# Designing a minibinder against a Methylobacterium cupin domain-containing protein

Target sequence: MASHVHHGPGPDAIIGGMRITYLARSDETADGLGIYRVDMDPHAPGAGLHRHARLTETFAVEAGRLALRVDGADHDLGPGDFALIPPGVAHAFANRGDRPVRFTLSFAPALGREGFSRAWRGWPRKAASRIRPR

Starting binder sequence: MRTEINYEPGSPWVSVKVYDDDGTPDAEPYANLDNEEDLYSLWITLVMAGDEELADRAIERVLR

Computed backbone of the complex, before any changes:
Amino acid sequence: MASHVHHGPGPDAIIGGMRITYLARSDETADGLGIYRVDMDPHAPGAGLHRHARLTETFAVEAGRLALRVDGADHDLGPGDFALIPPGVAHAFANRGDRPVRFTLSFAPALGREGFSRAWRGWPRKAASRIRPR
Amino acid sequence: MRTEINYEPGSPWVSVKVYDDDGTPDAEPYANLDNEEDLYSLWITLVMAGDEELADRAIERVLR
Repeated sequence: MASHVHHGPGPDAIIGGMRITYLARSDETADGLGIYRVDMDPHAPGAGLHRHARLTETFAVEAGRLALRVDGADHDLGPGDFALIPPGVAHAFANRGDRPVRFTLSFAPALGREGFSRAWRGWPRKAASRIRPR
Repeated sequence: MRTEINYEPGSPWVSVKVYDDDGTPDAEPYANLDNEEDLYSLWITLVMAGDEELADRAIERVLR
């Protein structure tokens, strides 16, 4: 694995209110490590509750305050705060506040988490039409 | 990649286990189907675990 230096502001992908910049991709690290900058708009939902069987995930907050649920407990992470999530541990994140959030997300191993690069502004209309009656 | 959807009987909760092409699972998101934000966050999680096509197909199946 060669040394890697990232240049350029991104973003490389957009998911709703999140912009993701691939700082170190799985093919640049022989699948050993993935590192991503995530910028979240105010009130943006993030990944919902989930767990991973194989990877370790980390959150390092650079700006704003990130809401992070880990192992049933809620955390409010500000600049300089850090979380490491082992395999098997359920977690979720969101920006619940009125200010933008930026954090660095990492996965070890990377597991090819760069599968898309398109801009999305919302989720499919077809799925919305199948939401339960009011 | 493929998904396995599991509904909890008598509950609005569902889990979606994501398998890679060799059949090895990693990501397993959960969602409360009565909560629209949970559904949206489920879609986000599935996009991040795979791609938009995987996520769209899985949401369609979850809502059947």

Every structure and outcome here was predicted, and none was measured.

1. With phenylalanine in place of the binder's Leu39 and glutamine in place of Glu52, the complex was predicted to be less stable. Leu39 had touched target Trp123 and Ile131, whereas phenylalanine reached only Ile131. Glu52 had rested against target Phe116, while glutamine merely brushed Trp120. Either lost aromatic contact may have mattered, and the starting design was retained.

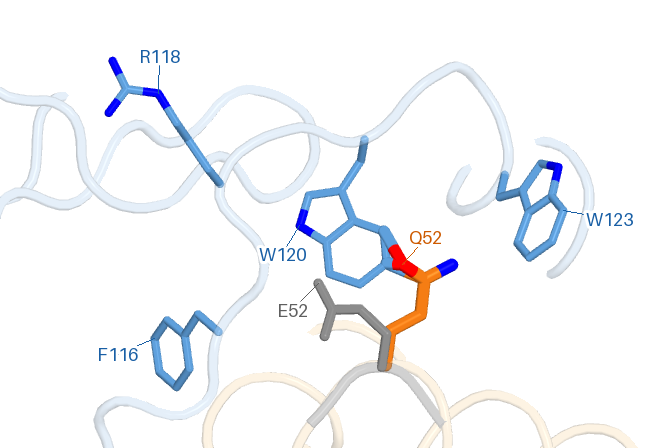
Glutamine (orange) in place of binder Glu52 (gray), with target Phe116, Trp120 and Trp123 (blue). Dashes in these pictures mark polar contacts in a single prediction; the description keeps to bonds found in a majority of the models.

2. The variant with phenylalanine in place of Tyr30 was predicted to bind better and became the best design so far. This strand residue kept its backbone hydrogen bond to target Leu49 and its packing against Leu49, His50 and Arg51. A hydrogen bond to Arg51 disappeared, so the hydroxyl seemed dispensable. Binder Met48 also gained contact with target Phe93, which may have helped.

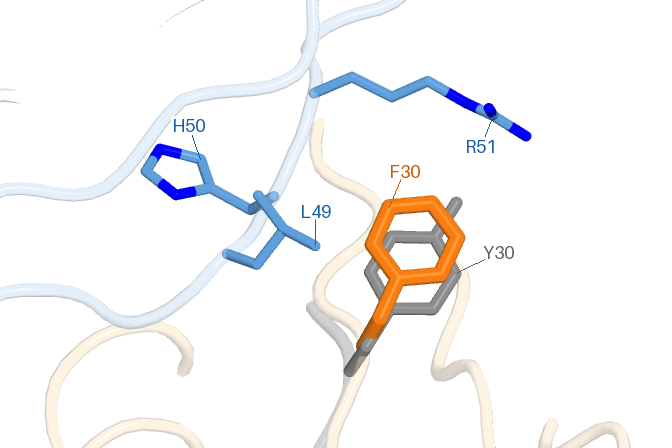
Phenylalanine in place of binder Tyr30, with target Leu49, His50 and Arg51.

3. With threonine in place of Asp26, phenylalanine in place of Tyr40 and alanine in place of Ser41, predicted binding was reduced. Threonine gave up aspartate's salt bridge to target Arg113 and its hydrogen bonds to the backbone of Ala53, Arg54 and Leu55. Alanine, lacking a hydroxyl, lost the bond to target Gly46, while phenylalanine kept target Pro45 and added Trp123. The polar losses were the likelier cause.

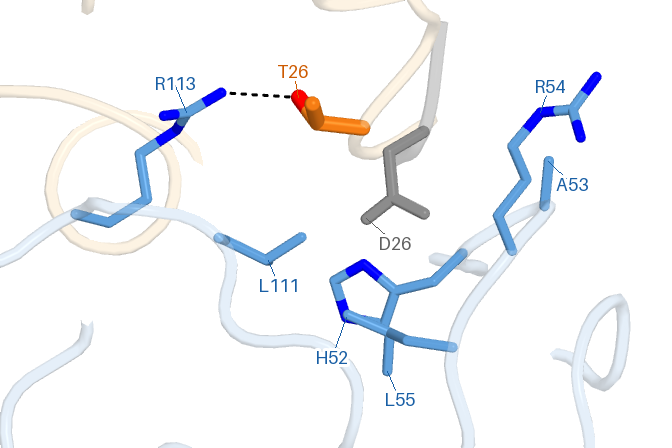
Threonine in place of binder Asp26, with target His52, Ala53, Leu111 and Arg113.

4. Given glutamine in place of Glu28, the complex was expected to be about as stable as before, and the change was not adopted. The salt bridge to target Arg51 vanished, but the backbone hydrogen bond and packing remained, suggesting that the charge contributed little.

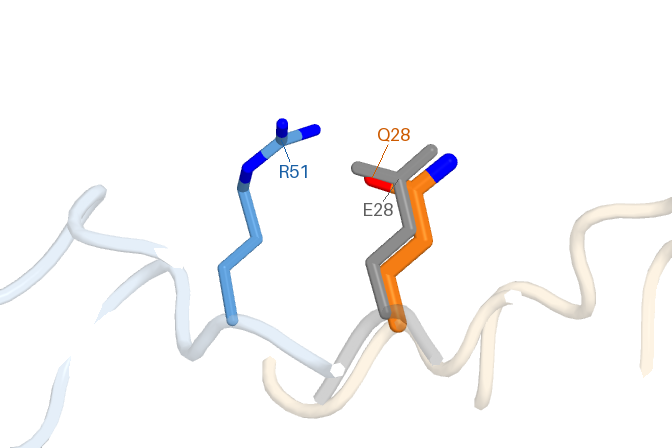
Glutamine in place of binder Glu28, with target Arg51.

5. The variant with phenylalanine in place of Asp26, glutamine in place of Glu28 and histidine in place of Phe30 was predicted to bind far worse and was dropped. Backbone pairing survived at all three positions. However, the salt bridges to target Arg113 and Arg51 were lost, along with aspartate's side-chain hydrogen bonds and Phe30's packing. Since Gln28 alone had been tolerated, the other changes were the stronger suspects.

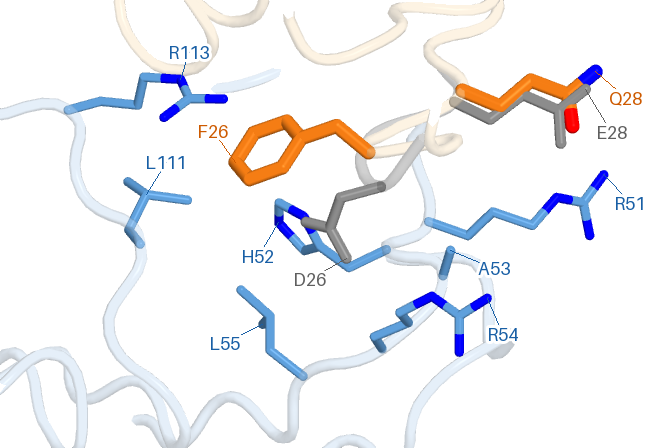
Phenylalanine and glutamine in place of binder Asp26 and Glu28, with target Arg51, Ala53 and Arg113.

6. With arginine in place of Glu52, predicted binding was essentially unchanged, and glutamate stayed. Glutamate had only grazed target Phe116, Ala119, Trp120 and Trp123, and arginine only grazed Pro124. Such loose contact may explain why reversing the charge mattered so little.

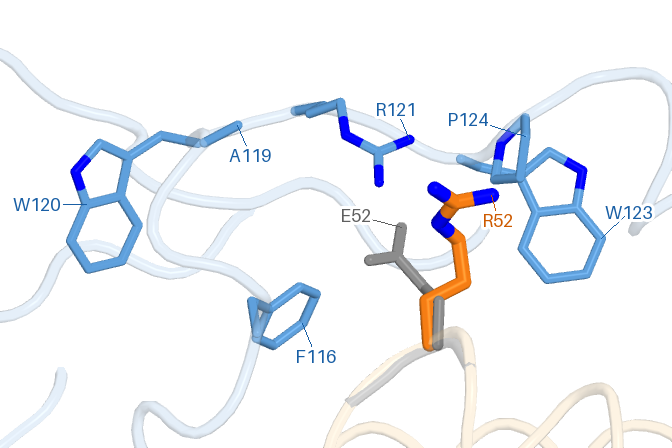
Arginine in place of binder Glu52, with target Phe116, Trp120 and Pro124.

7. Once the binder acquired glutamine in place of Glu36 and serine in place of Ile44, the modelled complex was far less stable. Ile44 had lain against target Ile15, Pro45 and Gly46, whereas the small, polar serine offered only a hydrogen bond to Gly46. Binder Ser41 lost its own bond to that glycine. Gln36 gained contact with target Ile131, so the missing hydrophobic bulk at position 44 was the more plausible cause.

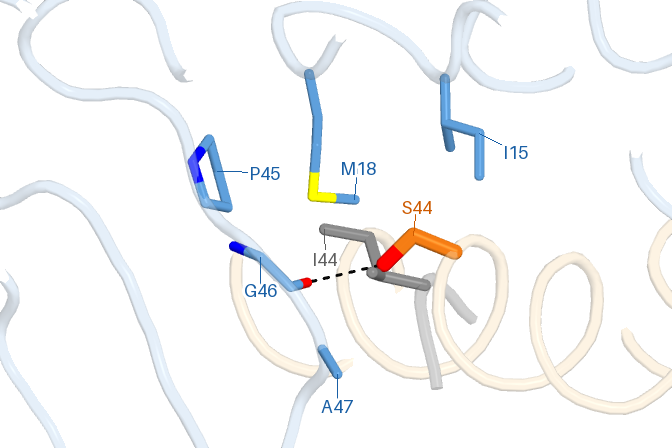
Serine in place of binder Ile44, with target Ile15, Pro45 and Gly46.

8. The variant with methionine in place of Ala27, valine in place of Thr45 and alanine in place of Gly50 was predicted to bind better, and all three changes were carried forward. Methionine settled against target His50 and His52, where alanine had scarcely reached the surface. Valine lost threonine's hydrogen bond to target Gly48 but touched Ala47 as well as His50. Ala50 made little contact, though alanine generally suits a helix better than glycine. Together these effects may have outweighed binder Asp26's loss of contact with target His52.

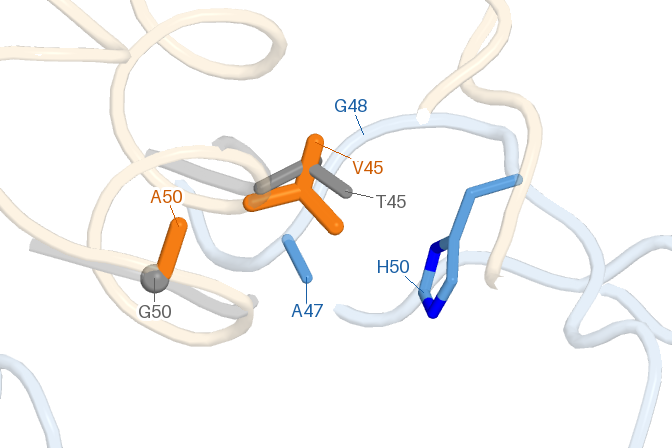
Valine and alanine in place of binder Thr45 and Gly50, with target Ala47, Gly48 and His50.

9. With threonine in place of Leu33, arginine in place of Glu52 and serine in place of Asp56, predicted binding was greatly reduced. Position 52 shifted from target Ala119 to Trp120. Thr33 and Ser56 skimmed target Ile131 and Pro124, respectively, where their predecessors had made no lasting contact. The contacts did not explain the decline.

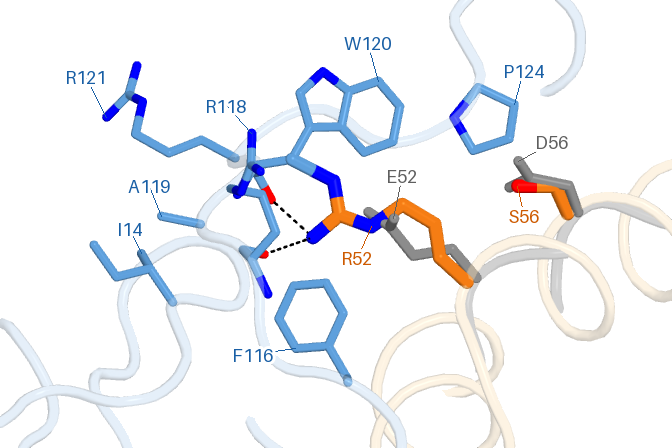
Arginine and serine in place of binder Glu52 and Asp56, with target Ala119, Trp120 and Pro124.

10. Given arginine in place of Tyr40, leucine in place of Val47 and glutamate in place of Asp56, the complex was expected to be far less stable. Arg40 still met target Pro45, and position 56 remained out of contact. Leucine kept valine's contact with target Ile15 but lost Phe116. Binder Glu37 also lost target Pro45, and binder Ser41 its bond to target Gly46, suggesting that the first helix fitted less well.

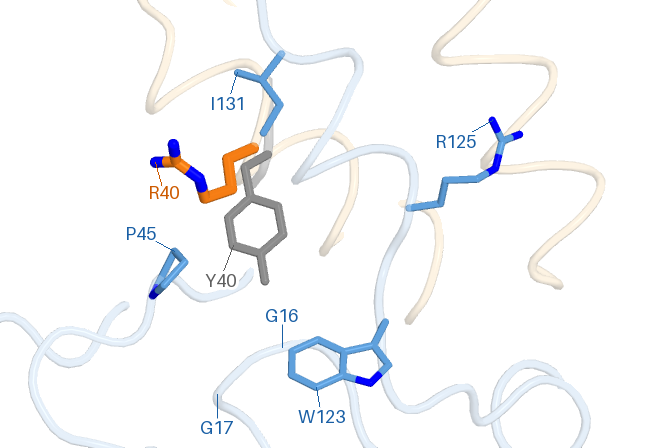
Arginine in place of binder Tyr40, with target Pro45, Trp123 and Arg125.

11. The variant with serine in place of Asp56 showed no clear gain or loss in predicted binding and was not kept. Aspartate had lacked a steady partner and serine only brushed target Pro124, as befitted a peripheral position.

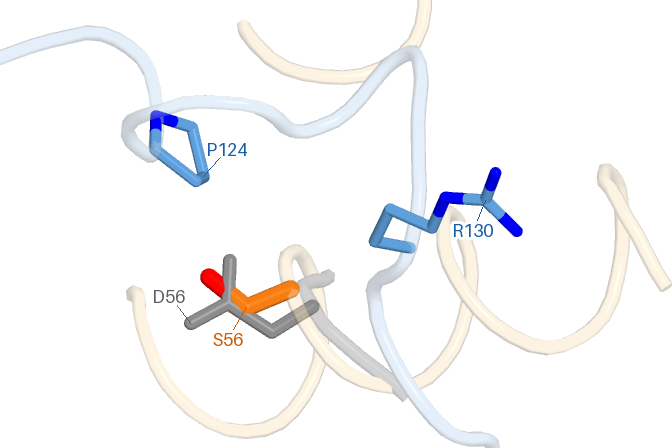
Serine in place of binder Asp56, with target Pro124 and Arg130.

12. With arginine in place of Glu52 and serine in place of Asp56, predicted binding was reduced. Position 52 again exchanged target Ala119 for Trp120, and Ser56 made no lasting contact. Each change had been neutral alone, arginine in an earlier design, and the contacts did not account for their joint cost. The steeper fall in variant 9 suggested that Thr33 had done additional harm there.

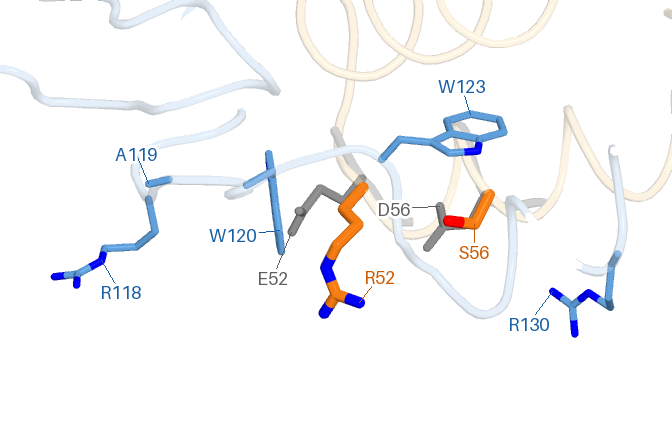
Arginine and serine in place of binder Glu52 and Asp56, with target Ala119, Trp120 and Arg130.

13. Once the binder acquired alanine in place of Pro29 and arginine in place of Glu52, the modelled complex was more stable, and this became the best design so far. Alanine, like proline, hardly touched target Leu49 and His50, but it may have relaxed the strand. Position 52 moved from target Ala119 to Trp120, and binder Glu36 and Leu39 met target Ile131. The same contacts had appeared in variant 9, so the benefit probably depended on Ala29, alone or together with arginine.

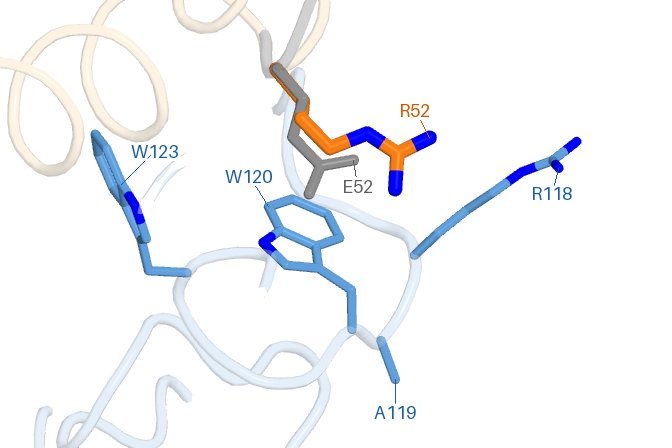
Arginine in place of binder Glu52, with target Ala119, Trp120 and Trp123.

14. The variant with isoleucine in place of Met1, proline in place of Glu28 and tyrosine in place of Arg52 was predicted to bind far worse and was dropped. The replaced residues had contacted target Arg113, Arg51 and Trp120, respectively. The new binder could not be placed reliably, leaving its contacts unknown. Proline lacks an amide hydrogen and may have disrupted backbone pairing with target Arg51.

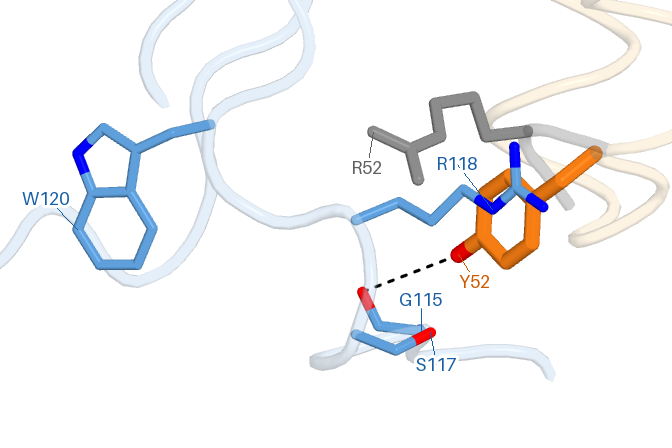
Tyrosine in place of binder Arg52, with target Arg118 and Trp120.

15. With tyrosine in place of Glu28, threonine in place of Ala29 and leucine in place of Val45, predicted binding was greatly reduced. Tyrosine lost the salt bridge to target Arg51, although that loss had been harmless in variant 4. Threonine leaned on target His50, and leucine, like valine, touched Ala47 and His50. Crowding around that histidine was possible, but the contacts gave no clear explanation.

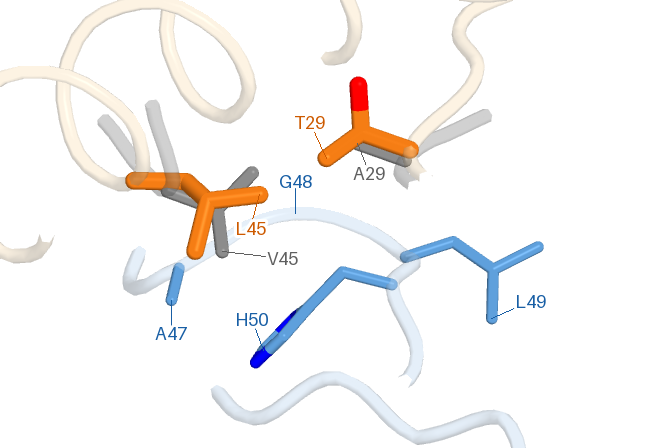
Leucine and threonine in place of binder Val45 and Ala29, with target Ala47, Leu49 and His50.

16. Given tyrosine in place of Leu39, isoleucine in place of Val45 and serine in place of Glu60, the complex was expected to be less stable. Tyrosine kept target Ile131 and added Pro133, isoleucine retained valine's partners, and serine lost a faint contact with target Arg130. These contacts left the decline unexplained, though the larger side chains may have fitted poorly.

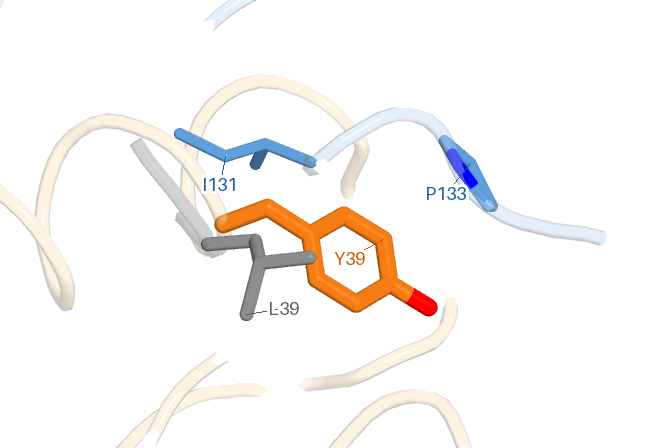
Tyrosine in place of binder Leu39, with target Ile131 and Pro133.

The best design overall was variant 13, which carried Met27, Ala29, Phe30, Val45, Ala50 and Arg52 and was predicted to bind far better than the starting binder.

Final binder sequence: MRTEINYEPGSPWVSVKVYDDDGTPDMEAFANLDNEEDLYSLWIVLVMAADRELADRAIERVLR

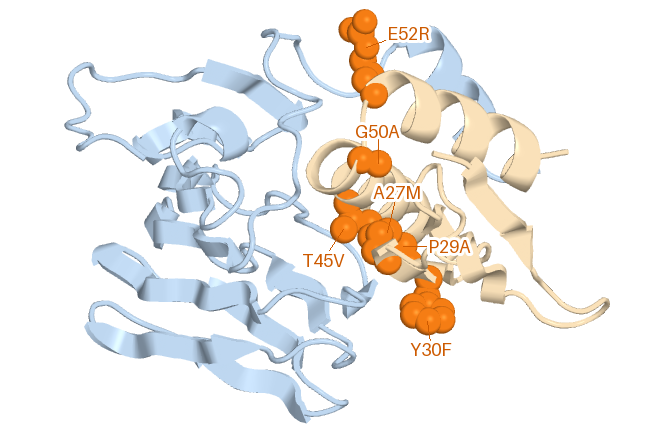
The final complex, with the target pale blue, the binder pale orange and the changed side chains as orange spheres.

The predictions favored a binder strand whose residues 26, 28 and 30 paired with the backbone of target Ala53, Arg51 and Leu49. Its preferred side chains were aspartate at 26, methionine at 27, alanine at 29 and phenylalanine at 30, while the charge at 28 was optional. They also favored a largely hydrophobic helix face, with binder Trp43, Ile44 and Val47 against target Ile15, Tyr40 against target Pro45, a compact valine at 45 beside target His50, and Ser41 hydrogen-bonded to target Gly46.

The predictions disfavored replacing binder Asp26 or Leu33, and introducing proline at 28, a small polar residue at 44, aromatic rings at 39, or residues larger than valine at 45 and 47. Those warnings, like several of the preferences, were inferred from changes made in combination.